Side-chain replacements in a minibinder against an Enterococcus TipAS domain protein

The surface this binder covers is mostly helical, with leucine, isoleucine and aromatic side chains set among charged ones. It belongs to a TipAS antibiotic-recognition domain-containing protein from Enterococcus.

The target sequence, which may be one domain of that protein, is: MDDEKYFVGELINLESDLAEKTKFLFEDLMDNSDKRIQLGEFRLAEVNSLKDKLDLFLKIKPEQQHTELLSLISFWERTFHEMKNVFEENDSNTSWMSSEYNNYQAQHVIVDEMIRTYYKSLKDE

The starting binder, 66 residues forming two helices joined by a loop, is: SPPMTPAEKIAELRRALVRLVAEHNRNVQLVRDKPPEVREEARREIEAVKRSVRRFVARLIDELRR

Every structure here is computed, and every binding outcome is inferred from those models, not measured. Each mutant is made from the parent sequence, meaning the best design so far, and compared with it. Replacements are always in the binder and carry forward only where stated.

Is K9Y worth making, given that K9 in the binder's first helix lies against target I60 and hydrogen-bonds to its backbone? Probably not; binding is predicted to fall sharply. The mutant has no reliably modelled position on the target. A rigid tyrosine may be unable to reproduce the backbone bond made by the flexible lysine.

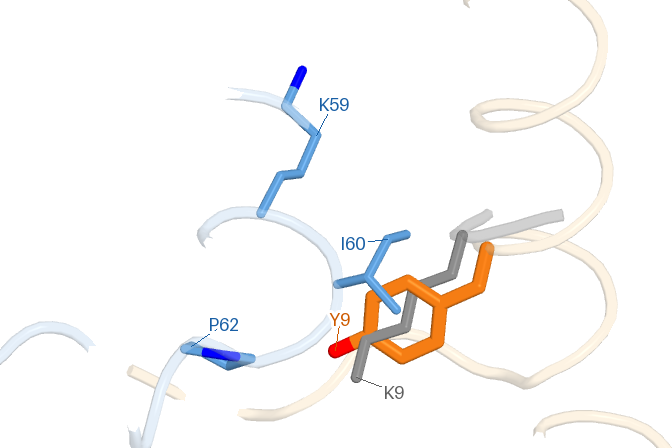
K9Y beside target K59, I60 and P62, with the old side chain gray, the new one orange and target residues blue. The close-ups each come from a single predicted structure, whose polar contacts are dashed; only those that persist from model to model count as bonds in the text.

L60 in the binder's second helix rests on target F7 and I60, so how does L60K compare with the parent sequence? Its predicted affinity falls short. The lysine keeps target I60 and forms a salt bridge with target E10, but both it and binder R59 lose target F7. The new charge pairing apparently does not repay the lost nonpolar contact.

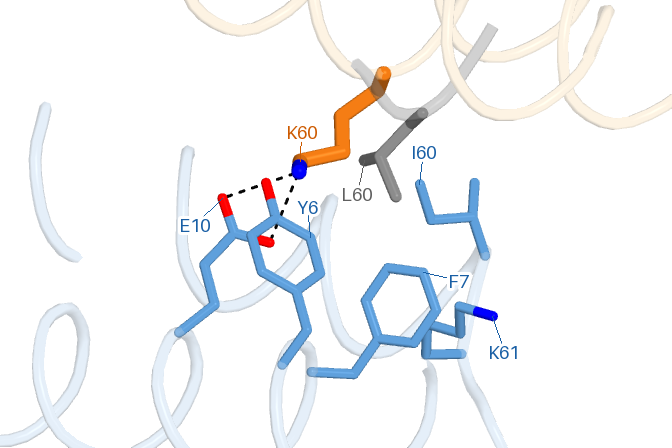
L60K with target F7, E10 and I60.

Is F56I good or bad for binding, where the second-helix phenylalanine meets target L14, K53 and F57? Good, by prediction, and F56I enters the parent sequence. The isoleucine touches target E10 and F57, while target K53 trades a hydrogen bond with binder S52 for a salt bridge with binder E23. The benefit may come from this rearrangement and so depend on the surrounding residues.

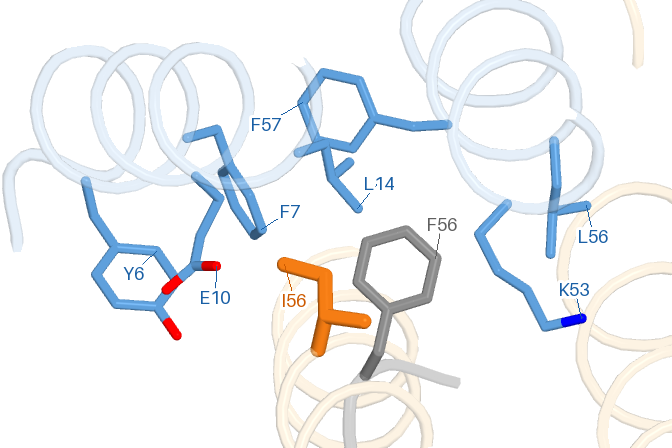
F56I among target E10, L14, K53 and F57.

Does I46A improve or worsen binding, when I46 in the binder's second helix leans on target F42? It is predicted to worsen it greatly. No dependable bound arrangement emerges. Shortening the side chain may remove support that this particular parent sequence needs around the target's aromatic ring.

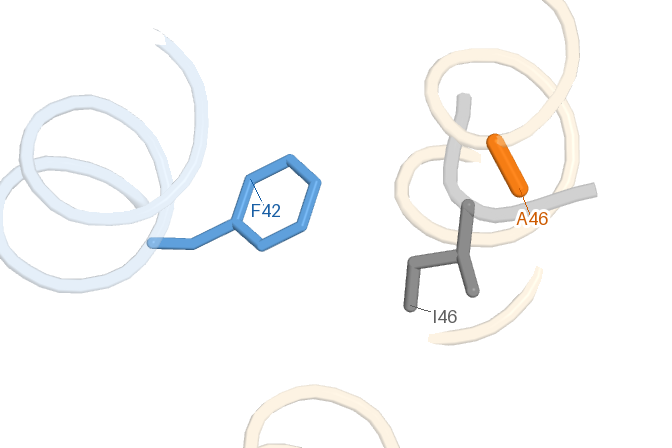
I46A near target F42, with the mutant laid onto the parent's pose.

Binder E12 pairs with target K59, binder I56 touches target E10 and F57, and binder L60 meets target F7, I60 and K61. Would E12Y/I56L/L60Y pay off? Probably not; a large loss of binding is predicted. All the new side chains find contacts, but the salt bridge to target K59 disappears, and binder Y60 bonds to the backbone of target I60 while binder K9 loses its hold there. Displacing K9 could be costly, though no single replacement can be blamed.

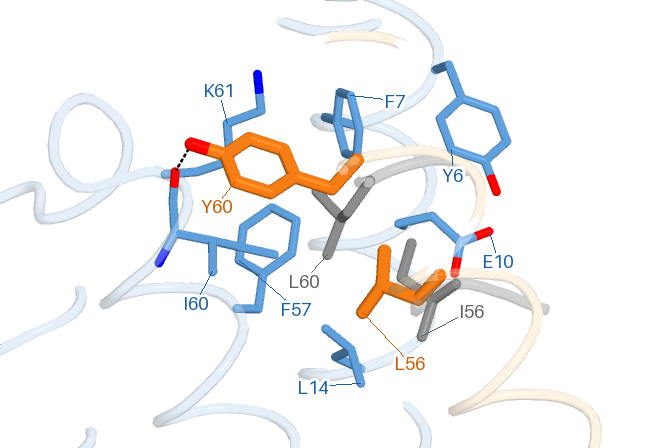
L60Y and I56L with target F7, E10, I60 and K61.

Binder K9 holds target I60, binder L13 covers target L56 and I60, and K34 in the binder's loop grazes target I37 and Q38. How does K9W/L13T/K34T measure up? It falls far below the parent sequence in predicted affinity. The complex is too uncertain to read contacts from, although losing the lysine's backbone bond or the leucine's nonpolar bulk could contribute.

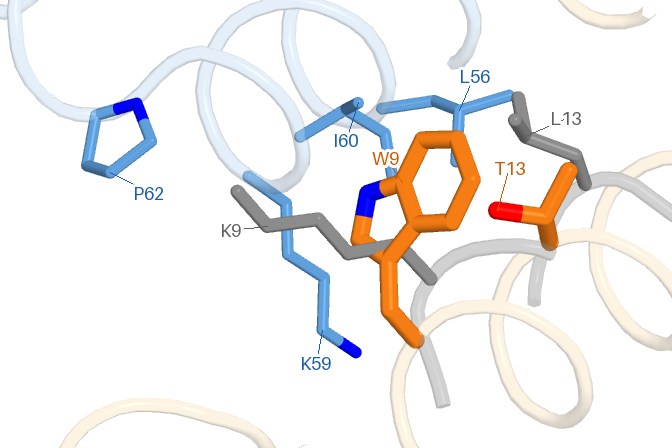
K9W and L13T near target L56, K59 and I60, with the mutant laid onto the parent's pose.

Binder K34 skims target Q38, binder V38 touches target L39, and binder E45 pairs with target K21 while lying near target E46. Is K34R/V38A/E45R good or bad for binding? Very bad, the prediction says. The binder sits differently, and none of the new residues keeps a steady target contact. Together the replacements seem to unseat the loop end of the binder.

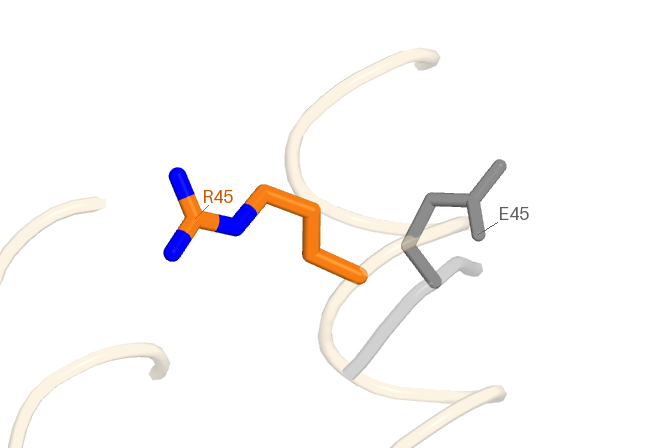
E45R, with the old binder laid onto the new pose and no target residue close enough to draw.

E23 in the binder's first helix hydrogen-bonds to target S49 and pairs with target K53, close to the like charge of target D52. Does E23T help or hurt? It hurts predicted binding badly. Threonine only brushes target S49, so it is probably too short for this position, whatever is gained by removing the repulsion.

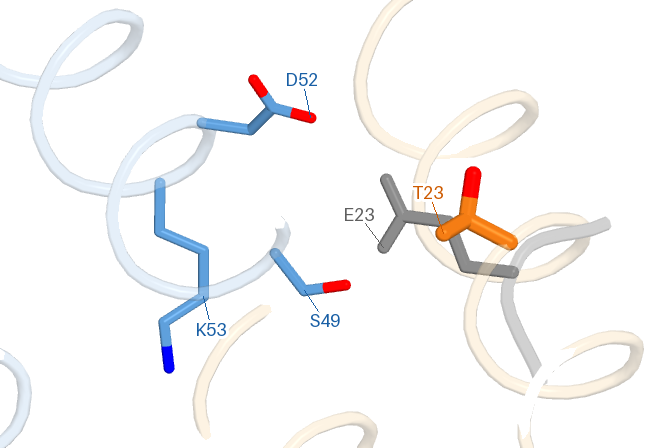
E23T facing target S49, D52 and K53.

Is K9L/E23L/E45M worthwhile, when binder K9 bonds to target I60, binder E23 to target S49 and K53, and binder E45 to target K21? Probably not; binding is expected to drop steeply. The binder cannot be placed with confidence. These nonpolar side chains cannot make the old hydrogen bonds and salt bridges, a plausible cause that cannot be divided among them.

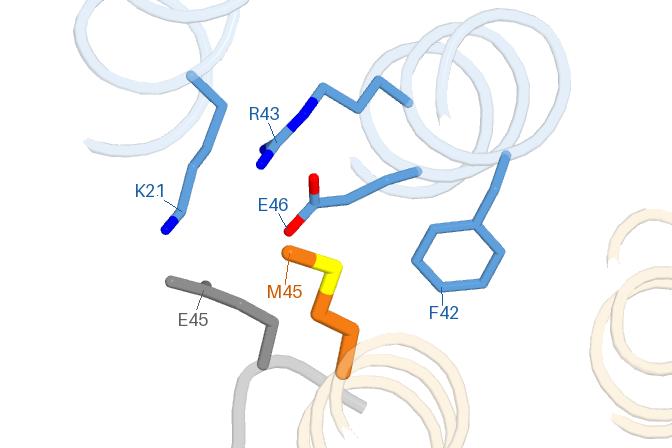
E45M with target K21, F42, R43 and E46.

A16 in the binder's first helix just reaches target L56, so where does A16I stand against the parent sequence? Far behind it in predicted affinity. The isoleucine does settle against target L56, and binder P35 gains contact with target Q38. These added contacts do not explain the loss.

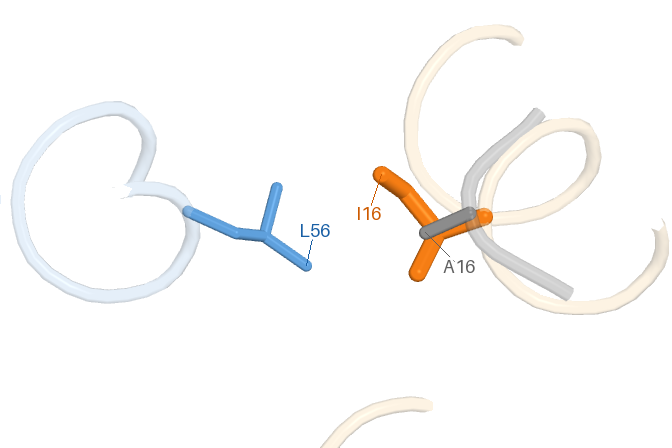
A16I beside target L56.

Binder E23 bonds to target S49 and K53, binder K34 grazes target I37 and Q38, and binder R55 lightly meets target Y6 and E10. Is E23L/K34T/R55H good or bad? Bad for predicted binding, by a wide margin. No trustworthy complex results. Leucine may be a poor match for the polar patch opposite position 23, but its effect is not isolated.

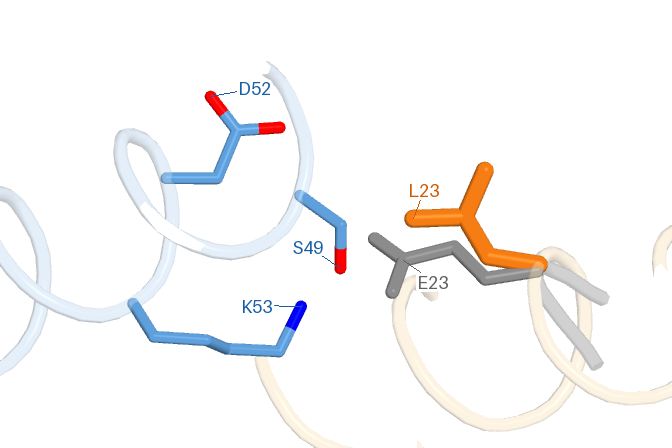
E23L near target S49, D52 and K53, with the mutant laid onto the parent's pose.

E63, late in the binder's second helix, touches target F7 and pairs with target K61, but sits near the acidic target D3. Does E63R improve or worsen binding? It improves predicted binding and joins F56I in the parent sequence. Arginine forms a salt bridge with target D3 and lies along target M1, Y6 and F7. Turning repulsion into attraction, with added packing, likely outweighs the lost pairing.

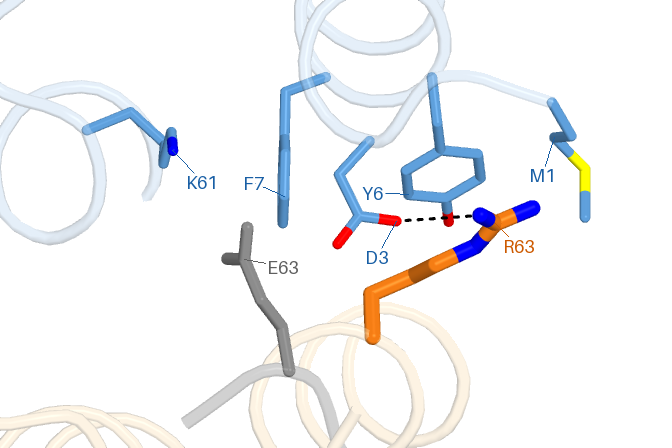
E63R among target M1, D3, Y6, F7 and K61.

Binder K9 bonds to target I60, binder E23 bonds to target S49, and binder V49 makes faint contact with target E46. Is K9M/E23H/V49K worth it? Probably not; much weaker binding is predicted. The binder's placement becomes uncertain. Methionine's inability to make the lysine's hydrogen bond is one possible cause among several.

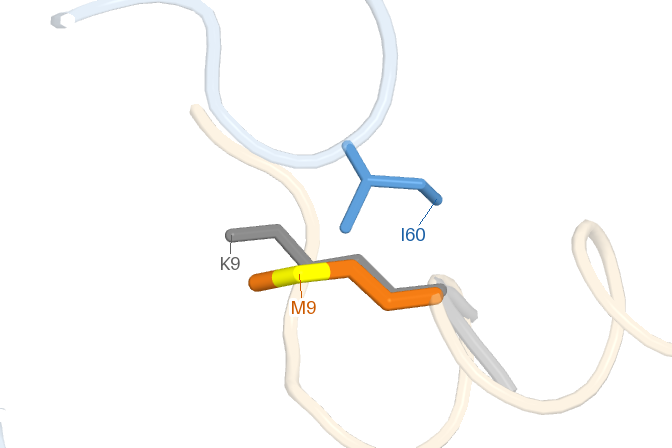
K9M beside target I60.

Binder N27 lies on target F42 and hydrogen-bonds to target A45, E46 and S49, while binder P35 brushes target Q38 and binder E45 pairs with target R43. How does N27L/P35N/E45Y compare with the parent sequence? Its predicted affinity is far lower. There is no reliable arrangement to inspect, but removing the asparagine's hydrogen bonds and the glutamate's charge could both matter.

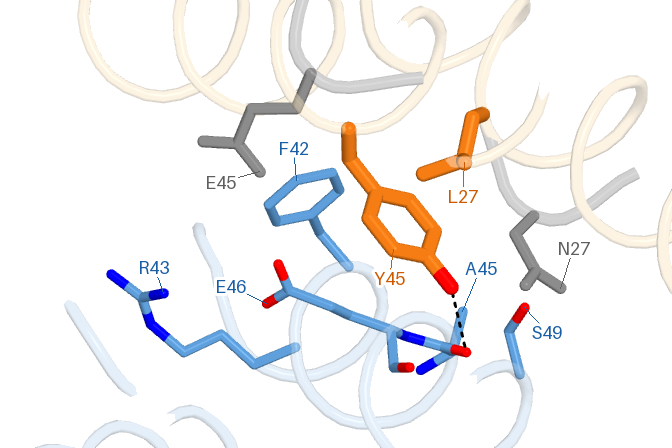
E45Y and N27L with target F42, R43, A45, E46 and S49.

Is A16I/E23R/L60M good or bad, where binder A16 touches target L56, binder E23 bonds to target S49, and binder L60 rests on target F7 and F57? Very bad for modelled binding. Arginine gains a salt bridge with target D52, and the other replacements keep the old partners. The contacts offer little explanation, though A16I also fares poorly alone.

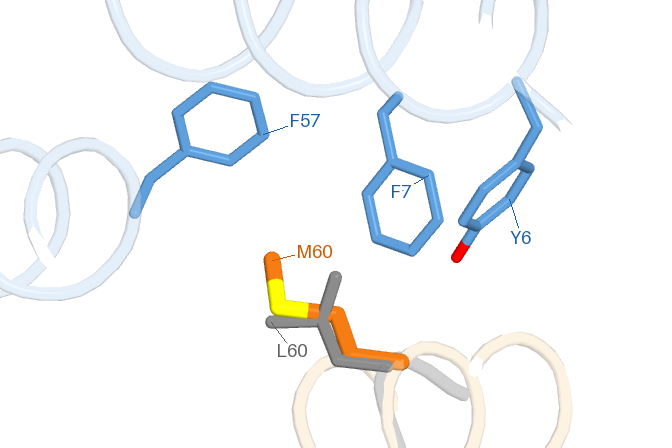
L60M with target Y6, F7 and F57.

In the current parent sequence, loop residue K34 lies against target Q38, so does K34H strengthen or weaken binding? It is predicted to weaken it greatly. Histidine adds a hydrogen bond to the backbone of target Q38, but binder E23 and H24 lose theirs to target S49 and E46. The local gain may come at the expense of the first helix's fit.

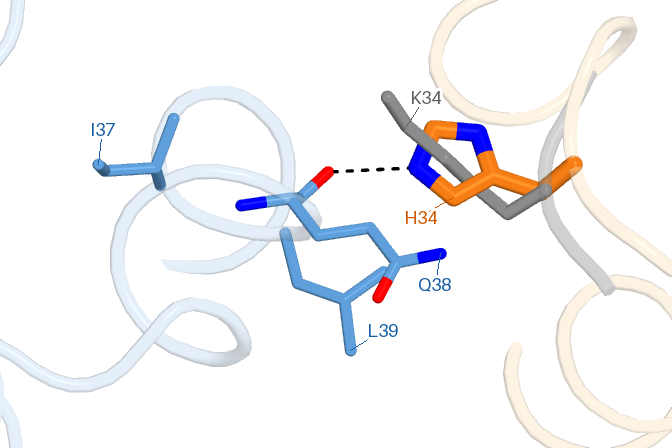
K34H beside target I37, Q38 and L39.

E12 in the binder's first helix touches target K59 and I60 and forms a salt bridge with that lysine. Is E12A worth making? Probably not; binding is predicted to fall. Alanine scarcely reaches target I60, and renewed contact between binder M4 and target K59 seems not to replace the glutamate's charge and reach.

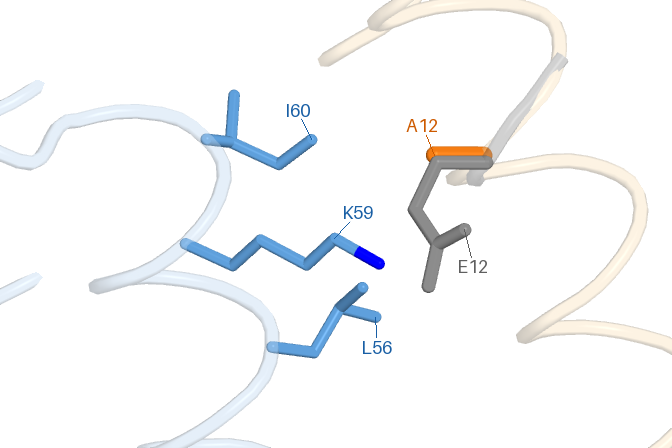
E12A with target L56, K59 and I60.

How does E23N fare against the parent sequence, whose E23 bonds to target S49 near the negative target D52? It falls far short in predicted affinity. Asparagine makes no lasting target contact, and binder N27 loses its hydrogen bonds to target A45 and S49. As with threonine, a shorter side chain appears to serve this position poorly.

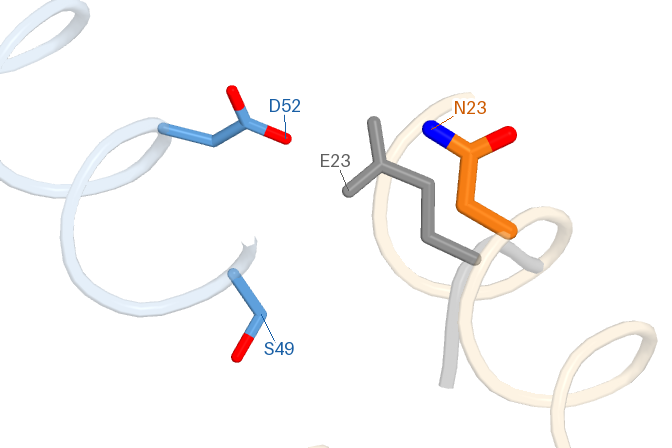
E23N facing target S49 and D52.

Binder E23 bonds to target S49 near target D52, binder I46 meets target F42 and E46, and binder I56 now only grazes target K53. Is E23Q/I46A/I56F good or bad for binding? Good, by prediction, and all three replacements are kept. Glutamine lightly touches target S49, alanine still meets target F42, and the restored phenylalanine covers target L14, K53 and F57. Binder S52 also bonds to target K53, and binder R59 pairs with target E10.

Glutamine may help by keeping glutamate's length without its charge, and the ring may fill space that isoleucine leaves open, but neither effect is isolated. Since I46A alone and F56I alone point the other way in earlier parent sequences, the value of these replacements seems to depend on their company.

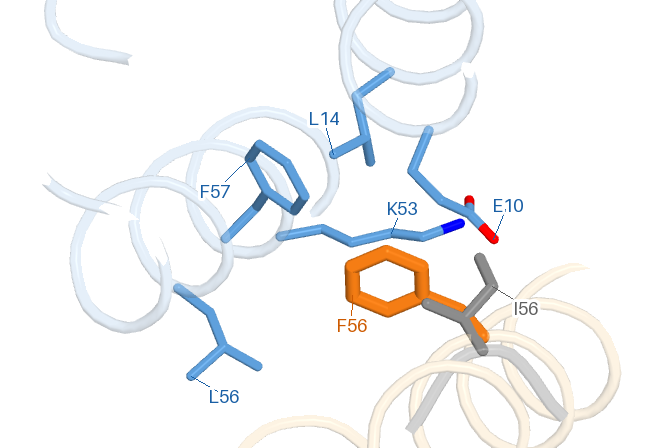
I56F among target E10, L14, K53, L56 and F57.

This last mutant is the best design overall. It differs from the start by E23Q/I46A/E63R, is predicted to bind far better, and has a confidently modelled interface.

Its sequence is: SPPMTPAEKIAELRRALVRLVAQHNRNVQLVRDKPPEVREEARREAEAVKRSVRRFVARLIDRLRR

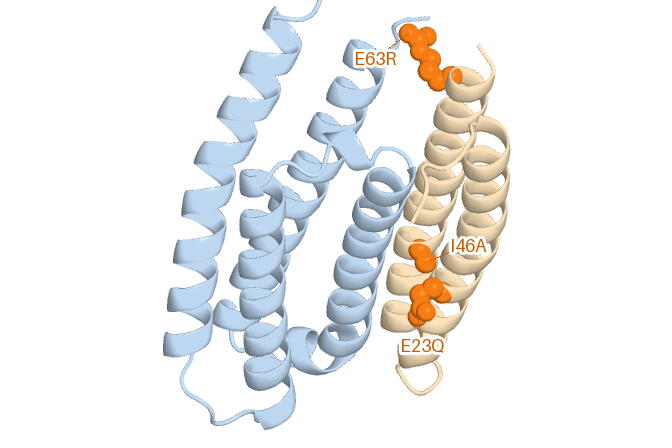
The whole final complex, with the target pale blue, the binder pale orange and the side chains changed by E23Q/I46A/E63R as orange spheres.

Along the binder's first helix, the predictions favor lysine at 9 to bond with the backbone of target I60, glutamate at 12 to pair with target K59, and a small alanine at 16 against target L56. The best design also keeps L13 on target L56 and I60, and polar H24 and N27 to hydrogen-bond around target E46, though none of these is tested alone. Position 23 appears to suit a polar side chain as long as glutamate or glutamine, and the loop does better with lysine than histidine at 34.

On the second helix, the predictions favor a hydrophobic residue at 56 near target F57, leucine at 60 on target F7, and arginine at 63 opposite target D3. In the best design, binder E41 and E45 pair with target R43, while binder A42 and A46 lie against target F42. Alanine at 46 is favored only alongside Q23, F56 and R63.

The predictions argue against tyrosine at 9, alanine at 12, isoleucine at 16, shorter side chains at 23, lysine at 60, and exchanging several polar contacts for nonpolar ones at once. A new salt bridge or hydrogen bond is not enough by itself, since several mutants gain one and are still predicted to bind less well.